# Swapping side chains on a minibinder for a glyoxalase-like domain

A tryptophan, with its broad ring and hydrogen-bonding NH, is the most distinctive residue of this site on a glyoxalase-like domain protein from Marinomonas. It sits on a β-strand, among hydrophobic, polar and charged neighbours. The binder is a helical miniprotein of 76 residues.

Target sequence: MMLSGFVLYVTSLSQSVALYSEILEQSPTRQSDDFALFVTPAGQSLRLWQQDKVIPTTNATVGGAEVVLNVGSLNELQAQWRRWQSLGLQPIQPIETLSFGETFMMTDPDGHRLRLMRLSV

Starting binder: SLRAMIRELEARIAELQRRIDALEARLEATTSPKERRKLIIKQADIEVPKQAAKRQLHALRKQLAELNGDGGDAHH

All structures and outcomes here are computed, not measured, with each change in binding reflecting how a structure prediction model rates the variant's interface. Each variant is built on and compared with the working design, the best so far. Swaps always refer to the binder. The starting design has no reliable placement on the target.

## 1. E24R, R37Y, D45S, E47Q

With E24R in helix 1 and R37Y, D45S and E47Q in helix 2, the modelled interface deteriorates. The swaps remove acidic side chains and add an aromatic ring, but neither design docks convincingly, so contacts cannot explain the difference. The starting sequence remains the working design.

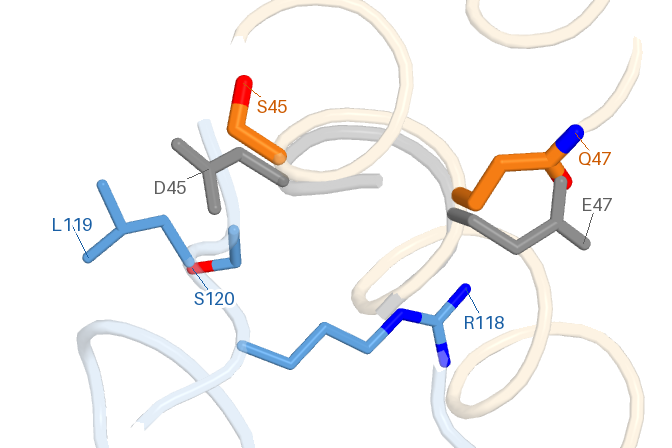
E47Q and D45S near target R118, L119 and S120, with the old binder laid onto the new pose, old side chains in gray, new ones in orange and target residues in blue. Only one of the repeated predictions is pictured each time, with dashes for its possible hydrogen bonds; the text counts only contacts that most of the models share.

## 2. I20F, E24N, P33M, I40P

The swaps are I20F and E24N in helix 1 and P33M and I40P in helix 2, and the modelled interface deteriorates. Again there is no dependable pose to read. Proline at 40 could disrupt its helix, though this variant does not isolate that effect. The swaps are dropped.

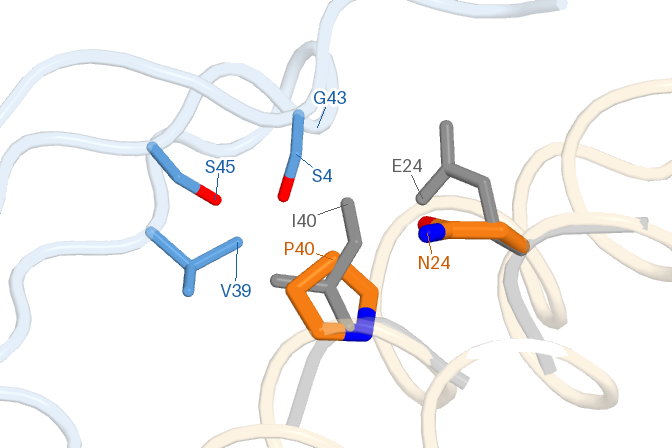
I40P and E24N near target S4, V39, G43 and S45, with the old binder laid onto the new pose.

## 3. R37H

R37H, near the start of helix 2, improves the modelled interface. The binder now settles into a credible position, with its H37 against target W49. A compact ring plausibly suits the tryptophan better than a long, charged arginine does. This variant becomes the working design.

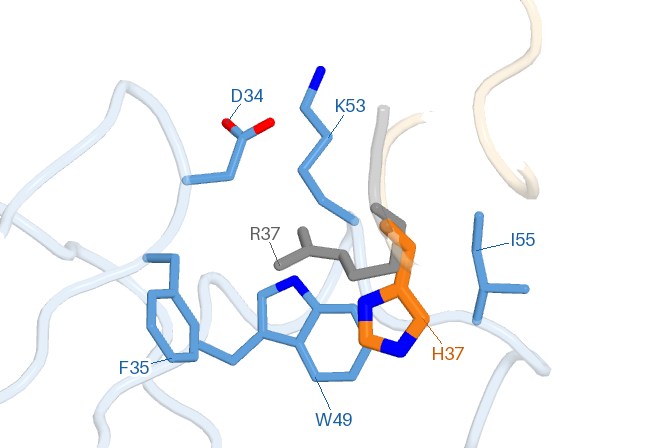
R37H with target D34, F35, W49, K53 and I55.

## 4. P33V, K34N, A44Q, D45E

Under P33V, K34N, A44Q and D45E, all in helix 2, the modelled interface deteriorates sharply. In the working design, binder P33 grazes target I55 and binder K34 rests on it. Binder A44 lies against target F35, while binder D45 hydrogen-bonds to target S4 and forms a salt bridge with target R47.

The variant has no trustworthy pose. Longer side chains at 44 and 45 may crowd a close fit, but no single swap can be blamed, and none is kept.

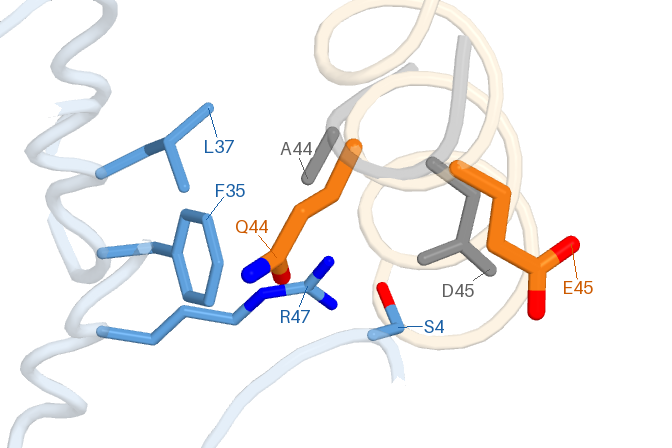
A44Q and D45E near target S4, F35, L37 and R47, with the variant laid onto the earlier design's pose.

## 5. R55Y

The modelled interface improves with R55Y, farther along helix 2. The arginine leans only on target P41. The tyrosine spreads over target V39, T40 and P41 and hydrogen-bonds to the backbone of V39, so a ring with a polar tip seems well matched to this strand end.

Contacts shift elsewhere too. Binder H37 gains target V54 and a hydrogen bond to the backbone of target I55, and binder I40 reaches target W49. Binder I41 leaves target F35, and binder E47 leaves target T29. Y55 joins H37 in the working design.

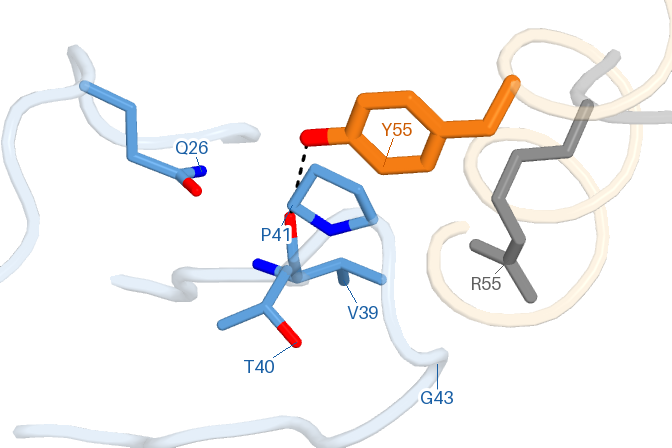
R55Y with target Q26, V39, T40, P41 and G43.

## 6. H37V

H37V makes the modelled interface deteriorate markedly. Valine still touches target W49 and I55, but it loses target V54 and the backbone hydrogen bond. Binder I40 and I41 also come away from the tryptophan, a loss apparently not offset by a regained hydrogen bond between binder D45 and target S4. Hydrophobicity alone seems insufficient at 37, and histidine stays.

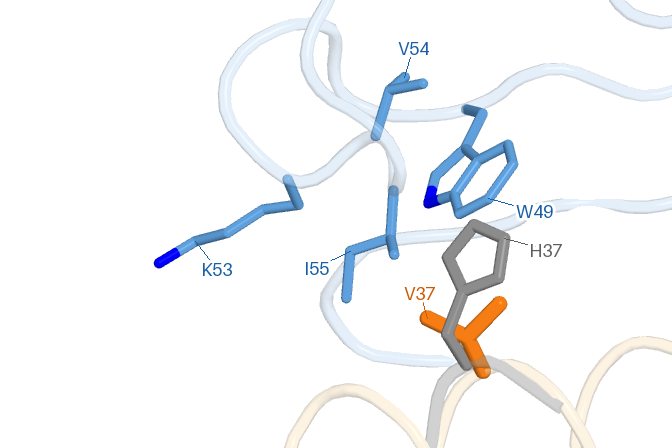
H37V with target W49, K53, V54 and I55.

## 7. I20S, E24I, K34N, V48I

When I20S and E24I in helix 1 accompany K34N and V48I in helix 2, the modelled interface deteriorates severely. Beforehand, binder I20 brushes target R30 and binder E24 forms a salt bridge with it. Binder K34 skims target I55, and binder V48 sits on target L37 and V39.

No reliable pose remains. Removing the acid or enlarging residue 48 could each contribute, but the effects cannot be separated. The working design is unchanged.

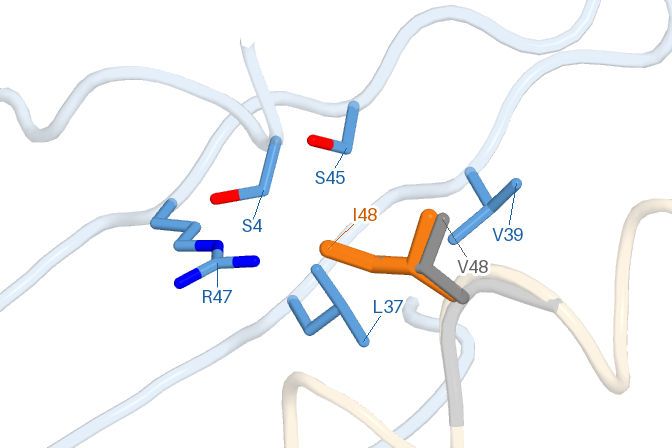
V48I near target S4, L37, V39, S45 and R47, with the variant laid onto the earlier design's pose.

## 8. E8A

E8A in helix 1 leaves the modelled interface essentially unchanged. Neither glutamate nor alanine makes lasting contact with the target, which probably explains the indifference. The swap is not carried forward.

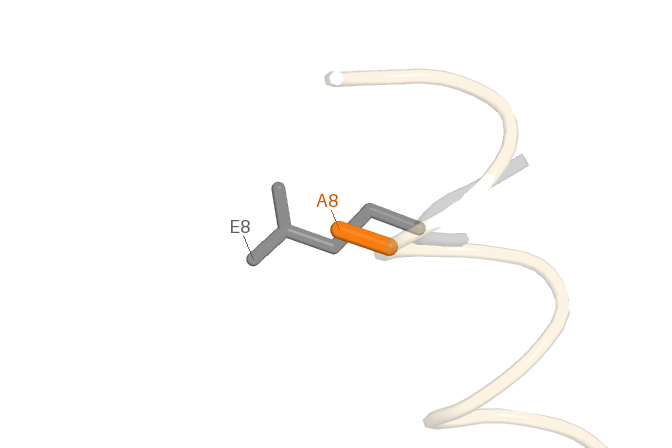
E8A, with no target residue close enough to be drawn.

## 9. I20H, H37R, Y55R, G72D

Combining I20H, H37R, Y55R and G72D causes the modelled interface to deteriorate steeply. Binder I20 has only a glancing contact with target R30 to lose, and binder G72, in the tail, has no steady one. The other swaps restore the starting arginines in place of the rings on target W49 and V39, and the binder no longer docks with confidence. Undoing the earlier gains is the likeliest cause, and the variant is set aside.

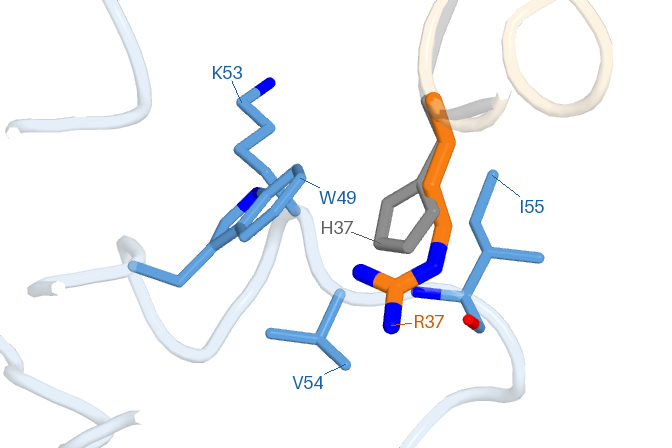
H37R near target W49, K53, V54 and I55, with the variant laid onto the earlier design's pose.

## 10. I20Y, V48Q

After I20Y and V48Q, the modelled interface deteriorates greatly. The pose becomes uncertain. Glutamine puts a polar amide where binder V48 covers the hydrophobic target residues L37 and V39, a plausible mismatch. A bulky tyrosine at 20, near target R30, could also interfere. Neither swap is retained.

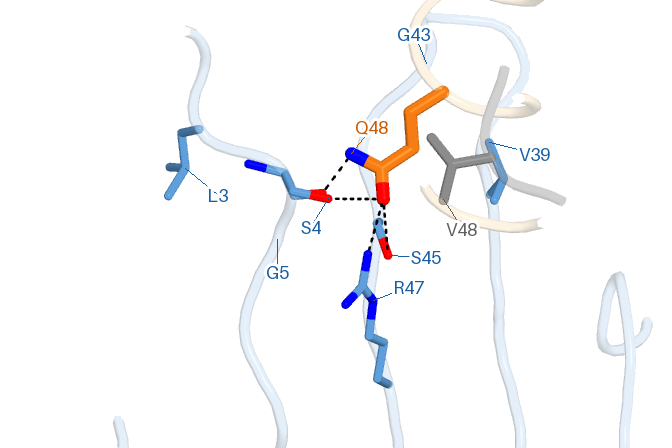
V48Q with target L3, S4, G5, V39, G43, S45 and R47.

## 11. R18A

With R18A in helix 1, the modelled interface holds about steady. Position 18 has no persistent target contact before or after, so its charge appears to matter little here. The working design keeps its arginine.

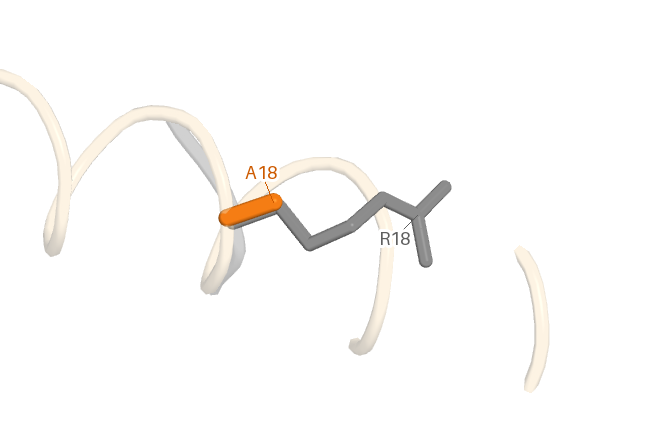
R18A, with no target residue close enough to be drawn.

## 12. K34L, I41N, E47D, A52I

The helix 2 swaps K34L, I41N, E47D and A52I together improve the modelled interface. Binder L34 packs against target I55, which the lysine only skims. Binder N41 keeps the isoleucine's contact with target W49 and adds a hydrogen bond to it. Binder D47 preserves the salt bridge to target R30, though not the glutamate's packing. Binder I52 reaches target G43, where alanine makes no steady contact.

Around target R30, binder E24 loses its salt bridge, binder Q43 loses its hydrogen bond and packing, and the positive binder K50 comes close. The gains appear to outweigh these costs, although no swap can be credited alone. All four enter the working design.

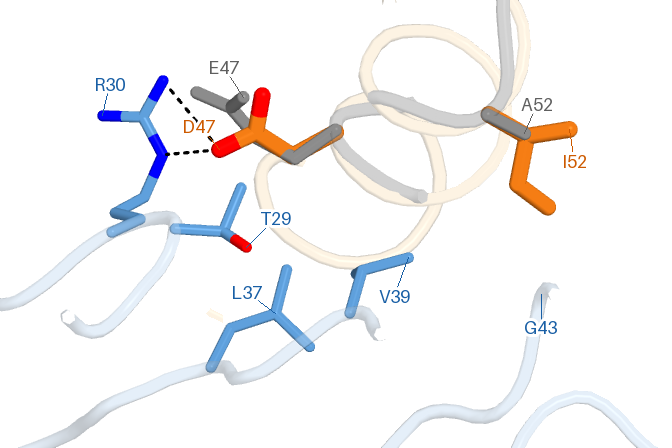
E47D and A52I with target T29, R30, L37, V39 and G43.

## 13. Q51E, Y55F

Q51E paired with Y55F makes the modelled interface deteriorate. Binder residue 51 still lies on target T29 and V39, and F55 still covers target V39, T40 and P41. Without a hydroxyl, however, it cannot hydrogen-bond to the V39 backbone. That loss may explain the result, as may the new negative charge beside a hydrophobic valine. Q51 and Y55 stay.

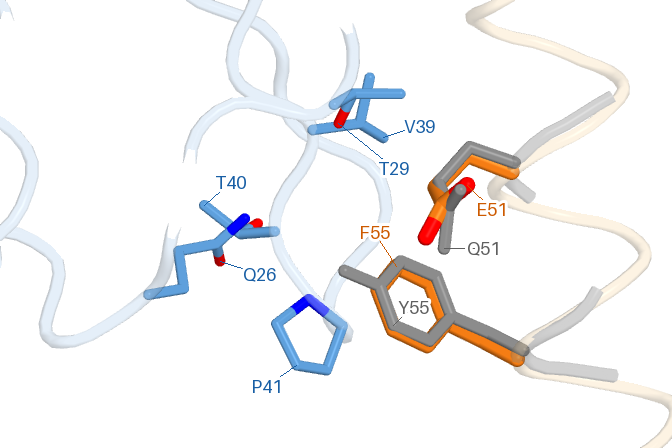
Y55F and Q51E with target Q26, T29, V39, T40 and P41.

## 14. H37Y, K50Q

For H37Y with K50Q, the modelled interface improves. Tyrosine keeps the histidine's contacts with target W49, V54 and I55, including the backbone hydrogen bond. Glutamine at 50 makes no steady contact but removes a positive charge near target R30, and binder Q43 settles back against that arginine.

Less repulsion, a larger ring or both could account for the gain. Y37 also appears in variant 1, so its value may depend on the surrounding sequence. Both swaps pass into the working design.

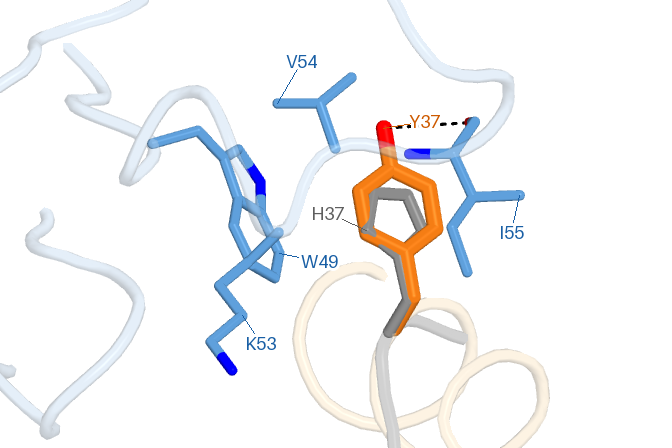
H37Y with target W49, K53, V54 and I55.

## 15. D47R

The modelled interface deteriorates heavily with D47R. In the working design, the aspartate lies against target R30 and L37 and forms a salt bridge with R30. Arginine still touches R30 but sets like charges side by side. Binder Q43 loses its contact there, and the salt bridge between binder R36 and target D34 breaks.

Binder E24 pairs with target R30 again, apparently without compensating. This single swap suggests that charge matters at 47, and the aspartate is kept.

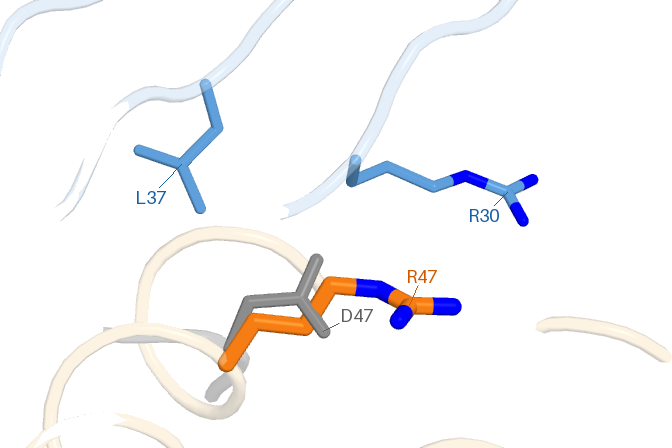
D47R with target R30 and L37.

## 16. Y37D

Y37D brings a large deterioration in the modelled interface. Aspartate touches only target W49, giving up target V54, I55 and the backbone hydrogen bond. Binder N41 also loses its hydrogen bond to the tryptophan, while binder P33 gains contact with target I55. Like valine, aspartate seems too short to span this patch, and its charge probably suits the hydrophobic surroundings poorly. Tyrosine remains.

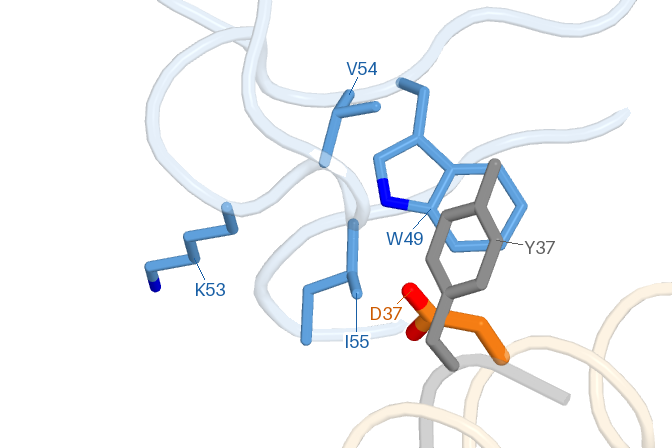
Y37D with target W49, K53, V54 and I55.

## 17. I40V, D45E, Q51I, Y55M

With I40V, D45E, Q51I and Y55M, the modelled interface deteriorates drastically. Each swap alters a contact residue: binder I40 on target F35 and W49, binder D45 paired with target R47, and binder Q51 and Y55 around target V39. The variant cannot be placed reliably. Methionine lacks the tyrosine's ring and hydroxyl, and D45E recurs from variant 4, but neither effect is isolated. The swaps are discarded.

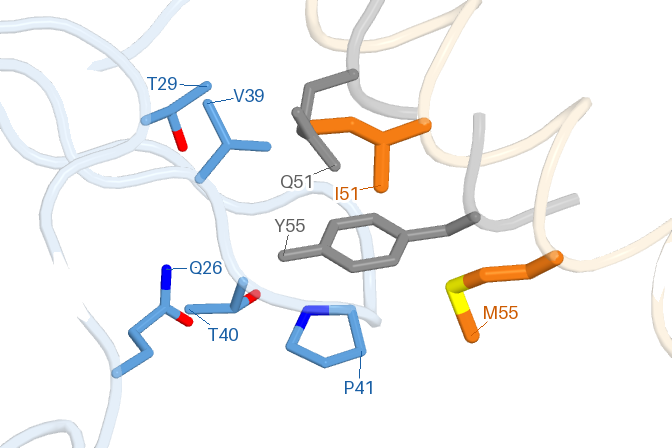
Y55M and Q51I with target Q26, T29, V39, T40 and P41.

## 18. K38R, Y55R

Following K38R and Y55R, the modelled interface deteriorates by a wide margin. The pose is again unreliable. Binder K38 has no steady target contact and its swap conserves charge, so losing the tyrosine's packing and backbone hydrogen bond is the more probable cause. The working design stands.

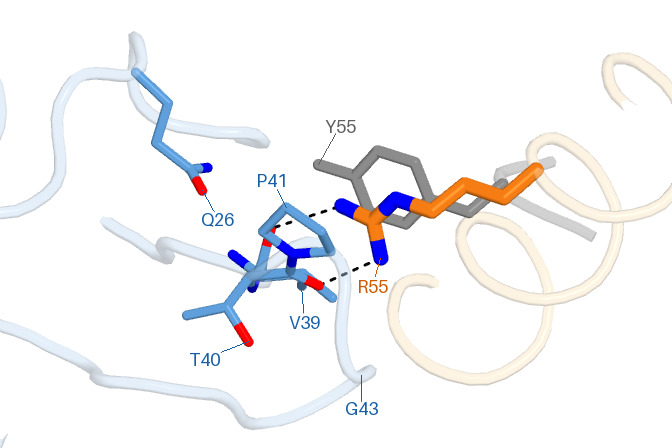
Y55R with target Q26, V39, T40, P41 and G43.

## The final design and the target's preferences

Variant 14 is the best overall, with a confidently predicted interface that is far better than the start. It carries K34L, R37Y, I41N, E47D, K50Q, A52I and R55Y.

Final binder: SLRAMIRELEARIAELQRRIDALEARLEATTSPLERYKLINKQADIDVPQQIAKYQLHALRKQLAELNGDGGDAHH

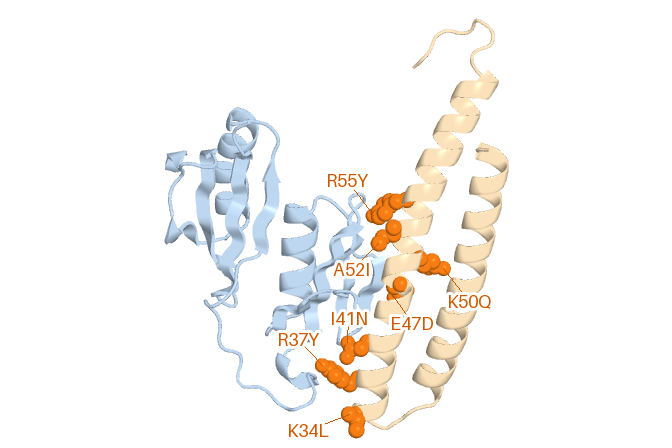
The whole final complex, with the target in pale blue, the binder in pale orange and side chains that differ from the start as orange spheres.

The predictions favor helix 2 lying across the target's strands, held near each end by a ring that can hydrogen-bond. At binder position 37, tyrosine or histidine covers target W49, V54 and I55 and bonds to the I55 backbone. At binder position 55, tyrosine covers target V39 through P41 and bonds to the V39 backbone.

Along the helix, the favored design has nonpolar side chains, with binder L34 on target I55, I40 on target F35 and W49, A44 on target F35, V48 on target L37 and V39, and I52 on target G43. Neutral amides fill in, with binder N41 bonding to target W49, Q43 against target R30, and Q51 on target T29 and V39. These preferences are less certain, since none is tested alone.

Charges are complementary: binder D47 meets target R30, binder D45 meets target R47, and binder R36 meets target D34. Binder positions 8 and 18 appear to contribute little. The predictions argue against positive charge near target R30, against valine, aspartate or arginine at binder position 37, and against giving up the tyrosine at binder position 55.